# Mutating a nanobody against an archaeal GAF domain-containing protein

Target, a GAF domain-containing protein from Archaea: MDLKEFARSQMQAACQYLKEKNPKYDWVGFYVLEHGKLKLEAFVGEKTDHVEINLGDGLCSLAVLKNDIVNEYDVKSNPKYLACFPSTQSEIVVPVRYQGEPIGEIDIDSDKKAAFSKEDEAMLSSIADLMAPLVHEFFVK

Starting nanobody: QVQLVESGGGLVQAGGSLRLSCAASGSILSKNFVGWYRQAPGKQRELVAAIGPFGVITYADSVKGRFTLSRDNAKNTVYLQMNSLKPEDTAVYYCNVILNRGYWGQGTQVTVSS

The two are predicted to dock like this:
Amino acid sequence: MDLKEFARSQMQAACQYLKEKNPKYDWVGFYVLEHGKLKLEAFVGEKTDHVEINLGDGLCSLAVLKNDIVNEYDVKSNPKYLACFPSTQSEIVVPVRYQGEPIGEIDIDSDKKAAFSKEDEAMLSSIADLMAPLVHEFFVK
Amino acid sequence: QVQLVESGGGLVQAGGSLRLSCAASGSILSKNFVGWYRQAPGKQRELVAAIGPFGVITYADSVKGRFTLSRDNAKNTVYLQMNSLKPEDTAVYYCNVILNRGYWGQGTQVTVSS
Repeated sequence: MDLKEFARSQMQAACQYLKEKNPKYDWVGFYVLEHGKLKLEAFVGEKTDHVEINLGDGLCSLAVLKNDIVNEYDVKSNPKYLACFPSTQSEIVVPVRYQGEPIGEIDIDSDKKAAFSKEDEAMLSSIADLMAPLVHEFFVK
Repeated sequence: QVQLVESGGGLVQAGGSLRLSCAASGSILSKNFVGWYRQAPGKQRELVAAIGPFGVITYADSVKGRFTLSRDNAKNTVYLQMNSLKPEDTAVYYCNVILNRGYWGQGTQVTVSS
């Protein structure tokens, strides 16, 4: 078995798990940072054209550059928001870190404003930490 | 500290079946990615089946349809049901946390005679 394919399947499983357990998560994606770009490696929800994002574009880029969670309560009022879906009202981006370095992120869109609580942040950070060794091993920047 | 103990190997005729067990300690199965590996003499250790904490299972092409991985959380155990065994399945089988490079158990020998 190719371990990269296993790691990709587990990123997909994480996205599926999050969406199934949280009805307010309308789109869930997993980006990996490769050569200065965020590449979409797994997702659940409507297909997006934002499969590759340059650093400097959107809230996904901001989370990597700040190396911190970006929890946007109202995306329509944020000038850095890169629109994927017209229905999206809020977005959370949680960096995946290995030894303190951002190597990817979990990105979640919701059709509800202010969808993501501190409990969501903590749970997503735990999943990001769980995934980090697989992402690091097979998708290092 | 990660502890995983393999058992259930043996000698079987081609076309036969064996069920391997991987007994885990603590919260290993709920917090880790766990895999069955095999190593034939003179060959590299290869991952043949794996499961993550989300319950998703992946198989190597060489064993798809013949091997079935399952998890029993009550017994803290992962199983590998091996059906339609072939002589080329002969190997020492190991259970380990994926990316754990420092610890390998003794494994369990599977020998498939023609």

The site is largely helical. On one side, the target presents F6, S9, Q10, A13, A14 and Y17, along with M1 in a loop. On the other, it presents L130, M131, P133, L134, E137 and F138. The nanobody meets this surface with all three CDRs and some framework. Numbering is sequential along each chain and follows no antibody scheme.

All structures and binding outcomes here are computed predictions, and none comes from an assay. Every mutation is in the binder, and each mutant is compared with the incumbent, the best design so far.

## Mutant 1

Changing R to D at position 101, in CDR3, gives what looks like a better predicted binder than the starting design. R101 forms a salt bridge with target E137, whereas D101 makes no lasting contact. Elsewhere, binder F54 gains target M131 and binder I98 gains target F138, while binder F33 loses target F6.

The salt bridge is evidently dispensable, perhaps because an exposed ion pair gains little over being solvated. The benefit may come from the shifted packing. This mutant becomes the incumbent.

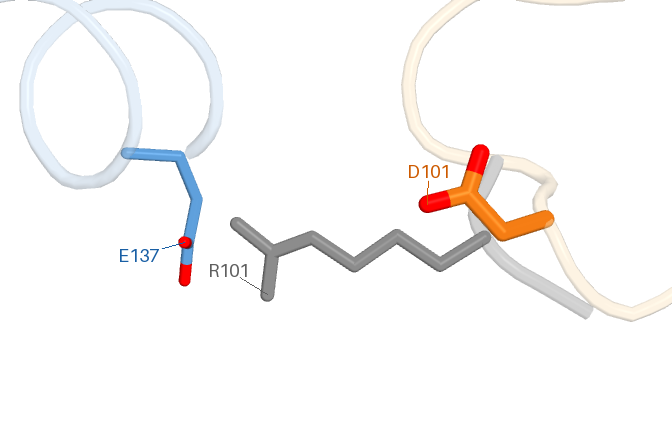
R to D at position 101 near target E137, with the old side chain in gray, the new one in orange and target residues in blue. Dashes in these pictures mark polar contacts in a single prediction; a bond that most other predictions lack is treated as absent in the text.

## Mutant 2

The mutations are T to L at position 58 and Y to A at position 59 in CDR2, plus L to I at position 99 in CDR3. The computed verdict is strongly detrimental.

L58 keeps target M1 and F6 and adds E5, but cannot make threonine's hydrogen bond to S9. Position 59 still only grazes M1, and I99 keeps leucine's partners. Binder F33 loses target L130, and binder F54 loses M131. The cost cannot be assigned to any one mutation, and the incumbent stays.

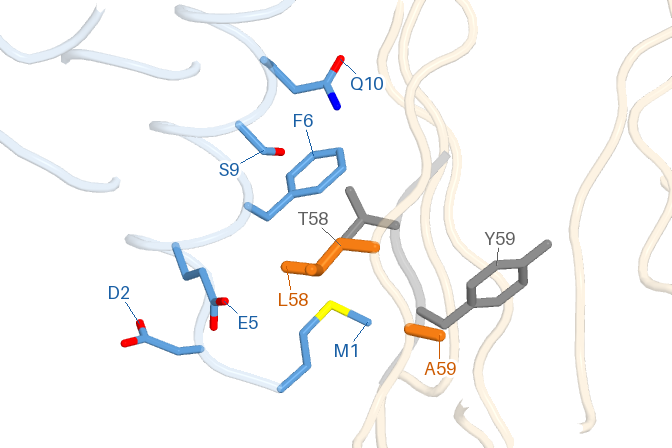
T to L at position 58 and Y to A at position 59, with target M1, E5, F6 and S9.

## Mutant 3

With F to L at position 54, in CDR2, predicted engagement of the target wanes sharply. F54 spans both sides of the site, touching target A13, A14, Y17, I127, L130 and M131. L54 retains only A14 and Y17. Leucine is hydrophobic too, but it seems to lack the reach and broad face needed to bridge these helices. F54 stays.

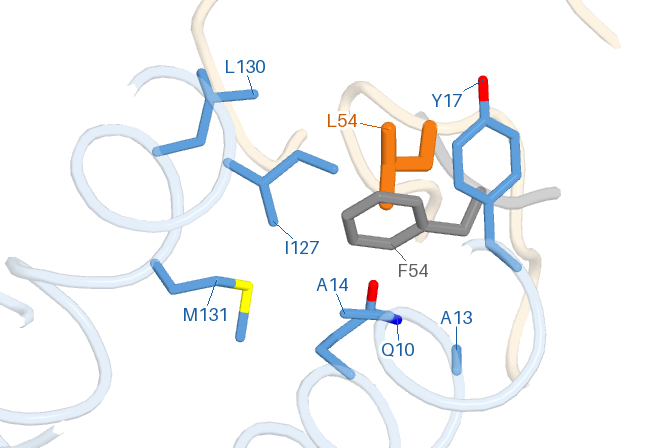
F to L at position 54, with target A13, A14, Y17, I127, L130 and M131.

## Mutant 4

For L to Y at position 99, the predicted effect on binding is unfavorable. L99 lies against target P133, E137 and F138, while Y99 holds only P133. Binder D101 now sits close to the like-charged target E137, and binder F54 loses I127 and M131. The rigid ring probably fits this patch less well and displaces its neighbors. L99 stays.

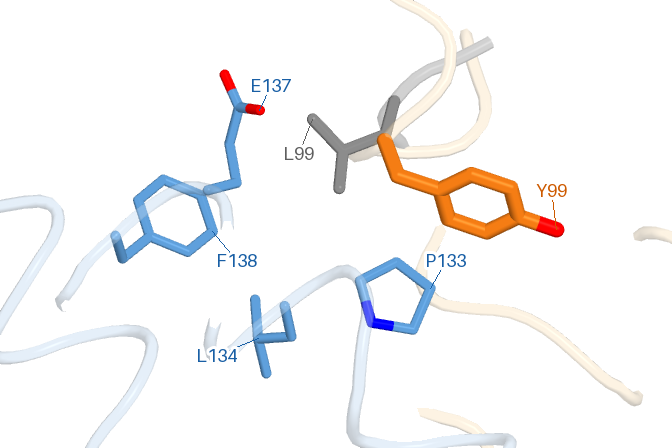
L to Y at position 99, with target P133, L134, E137 and F138.

## Mutant 5

With P to G at position 53, in CDR2, the modelled association deteriorates greatly. P53 rests on target L130, while G53 merely brushes Q10, and binder I98 loses target F138. Glycine removes a nonpolar surface and frees a backbone that proline restrains, which may loosen the loop carrying F54. The mutation is dropped.

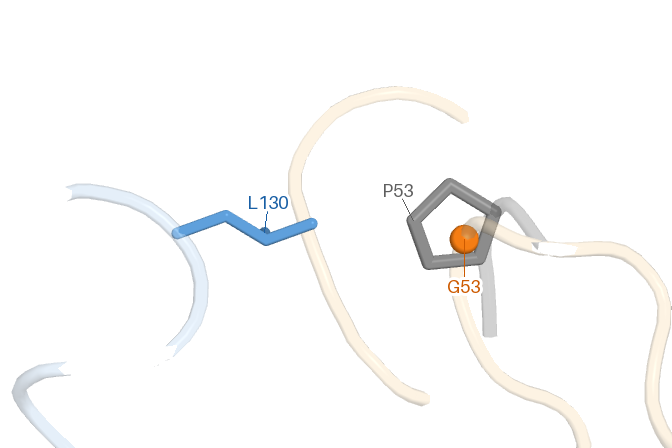
P to G at position 53, with target L130.

## Mutant 6

Following F to W at position 54, T to D at position 58 and Y to F at position 59, the binder is expected to bind more tightly. W54 covers the same target residues as F54, with a larger ring system. D58 keeps target M1 and F6 without the hydrogen bond to S9, and F59 remains marginal. Binder F33 regains target F6 and binder A50 adds M1, while I98 loses F138.

Fuller packing by tryptophan is plausible, but these mutations are not separated, so none takes the credit. All three carry forward in the new incumbent.

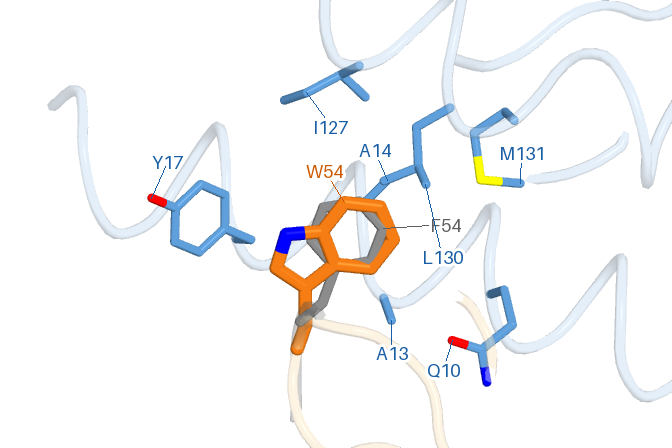
F to W at position 54, with target A13, A14, Y17, I127, L130 and M131.

## Mutant 7

Changing D to F at position 58 makes for a far worse predicted binder. D58 lies against target M1 and F6, but with F58 the complex can no longer be modelled reliably. Those nonpolar neighbors might seem to invite a ring, yet there may be no room for one. D58 stays.

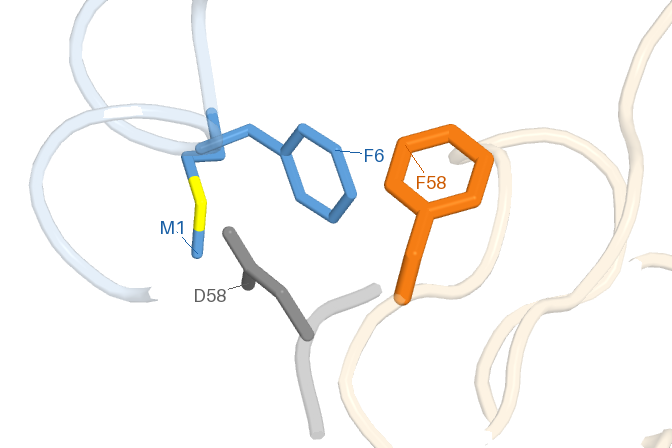
D to F at position 58, with target M1 and F6.

## Mutant 8

This mutant combines I to W at position 51, G to V at position 52 and F to L at position 59, all in CDR2. The computed verdict is heavily detrimental.

All three positions are peripheral. W51 loses isoleucine's faint touch on target F6, V52 skims F6 and Q10, and L59 still skims M1. However, binder V56 loses its backbone hydrogen bond to target Q10, and binder A50 loses M1. Added bulk at 51 or 52 may distort the loop, though neither is isolated. The incumbent stays.

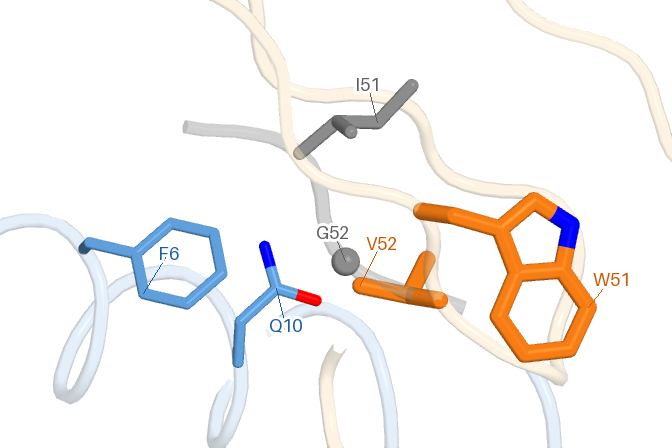
G to V at position 52 and I to W at position 51, with target F6 and Q10.

## Mutant 9

With N to L at position 32, A to P at position 50 and I to D at position 98, one in each CDR, predicted engagement falls steeply. In the incumbent, N32 grazes target L130, A50 contacts M1 and F6, and I98 contacts F6. The mutant has no trustworthy placement on the target.

Proline could disrupt the strand at 50, and aspartate would put a charge against target F6, but the cause is unresolved. None of the mutations is kept.

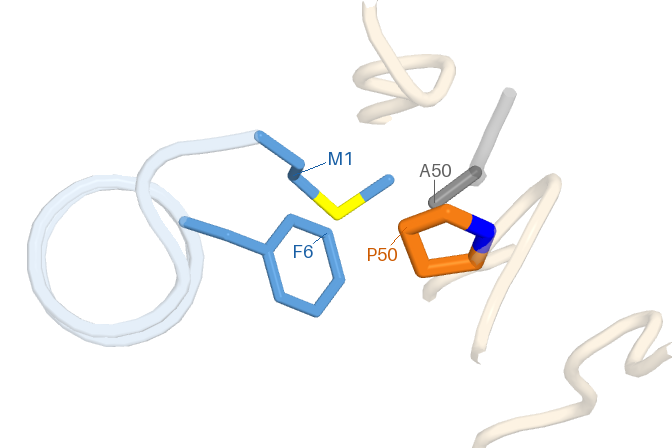
A to P at position 50, with target M1 and F6.

## Mutant 10

For V to S at position 56, in CDR2, the predicted effect is very unfavorable. V56 packs against target Q10 and A13 and hydrogen-bonds to Q10 through its backbone. S56 still bonds to Q10 but loses the packing. Binder W54 also loses target A13, F33 loses L130, and A50 loses M1. Valine's methyl groups appear to seat the loop in a way that a hydrogen bond alone cannot. V56 stays.

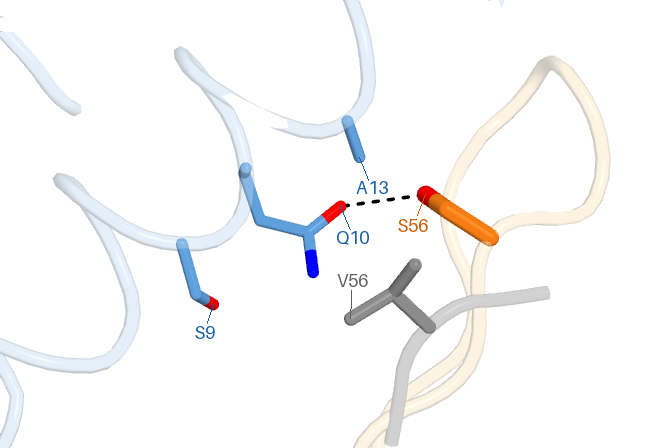
V to S at position 56, with target S9, Q10 and A13.

## Mutant 11

With F to Y at position 33 in CDR1, I to V at position 51 and I to L at position 98, the modelled association deteriorates. F33 sits centrally, against target F6, Q10, L130, M131 and L134. Y33 trades the packing on L130 and M131 for a hydrogen bond to the L130 backbone. V51 stays marginal, and L98 adds target F138 to F6. The new contacts apparently do not make up for what is lost, and the incumbent stays.

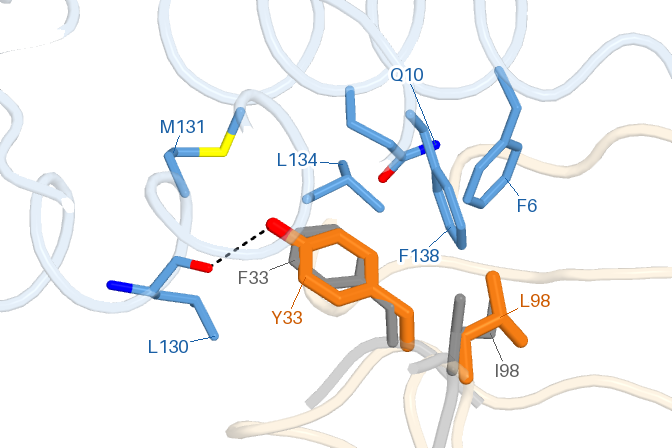
F to Y at position 33 and I to L at position 98, with target F6, Q10, L130, M131, L134 and F138.

## Mutant 12

Following F to Y at position 33 alone, the binder is expected to bind much less tightly. Y33 keeps most of phenylalanine's partners but loses target M131, and the backbone bond from binder V56 to target Q10 disappears. The hydroxyl probably crowds a snug, mostly nonpolar pocket. Mutant 11 suffers less, which suggests that one or both of its other mutations soften the cost. F33 stays.

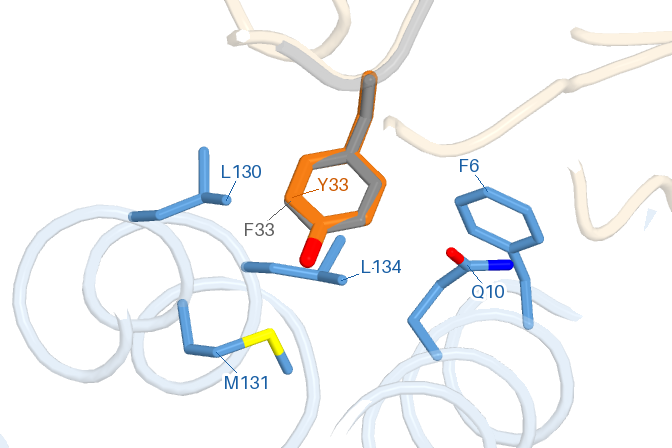
F to Y at position 33, with target F6, Q10, L130, M131 and L134.

## Mutant 13

Changing D to K at position 58 gives neither a better nor a worse predicted binder. K58 contacts target M1 and F6 just as D58 does, so the sign of the charge seems unimportant. Either polar tip can presumably face solvent, while the rigid ring of F58 may be harder to accommodate. D58 is retained.

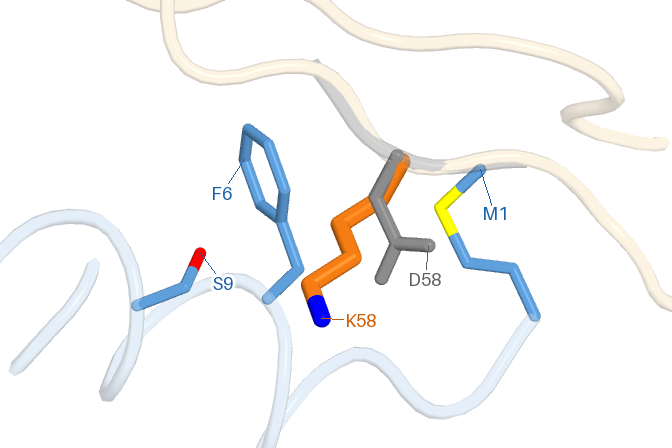
D to K at position 58, with target M1, F6 and S9.

## Mutant 14

For I to T at position 57, in CDR2, the computed verdict is beneficial. Neither residue makes a persistent contact with the target, although binder framework residue L47 now reaches target L3. The contacts do not clearly explain the gain, which may be indirect. T57 carries forward in the new incumbent.

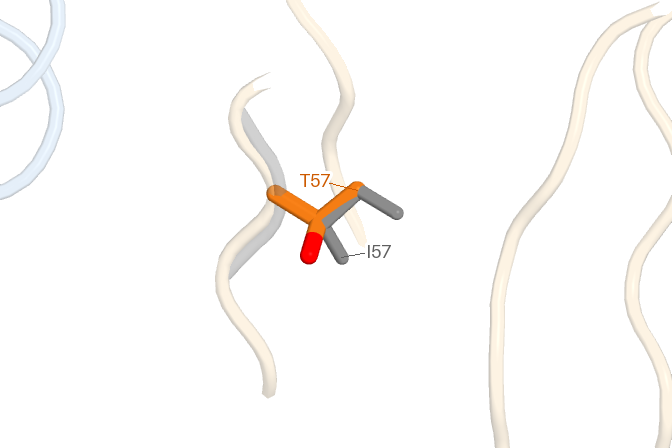
I to T at position 57, with no target residue close enough to be drawn.

## Mutant 15

With F to T at position 33, predicted engagement drops markedly. T33 keeps target F6 and L134 but loses Q10, L130 and M131. Binder I98 shifts from target F6 to F138, L47 loses L3, and V56 loses A13. Threonine likely leaves the pocket underfilled, so both the smaller and the larger polar replacement fare poorly. F33 stays.

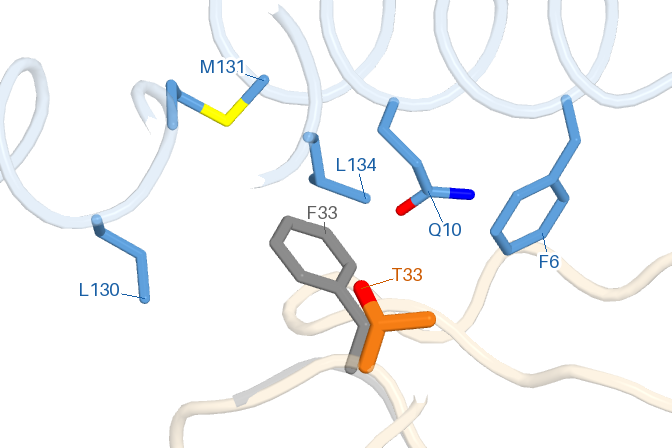
F to T at position 33, with target F6, Q10, L130, M131 and L134.

## The final design

The best design overall is mutant 14: QVQLVESGGGLVQAGGSLRLSCAASGSILSKNFVGWYRQAPGKQRELVAAIGPWGVTDFADSVKGRFTLSRDNAKNTVYLQMNSLKPEDTAVYYCNVILNDGYWGQGTQVTVSS

It carries F to W at position 54, I to T at 57, T to D at 58, Y to F at 59 and R to D at 101. It is predicted to bind far better than the starting nanobody, and its interface is modelled with confidence.

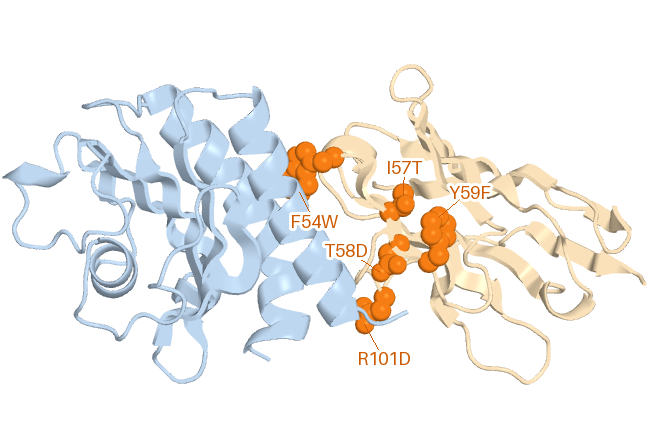
The whole final complex, with the target in pale blue, the binder in pale orange and the side chains that differ from the start as orange spheres.

## What this target wants

The predictions favor closely fitted hydrophobic packing across both sides of the site. Binder position 33 suits phenylalanine, lying between target F6 and the L130, M131 and L134 patch. Position 54 suits a large aromatic, F or W, reaching from target A13 and Y17 to I127 and M131. Proline at 53 and valine at 56 appear to support that loop, with the V56 backbone bonding to target Q10.

At the edges, binder L99 covers target P133, L134, E137 and F138, while L47, A50 and I98 together cover target M1, L3 and F6. Position 58 accepts a polar residue of either charge. Threonine is favored over isoleucine at 57, and aspartate over arginine at 101, despite the lost salt bridge.

The predictions argue against tyrosine or threonine at 33, glycine at 53, leucine at 54, serine at 56, phenylalanine at 58 and tyrosine at 99. Added bulk at 51 and 52, proline at 50 and charge at 98 are also suspect, though each is seen only alongside other mutations.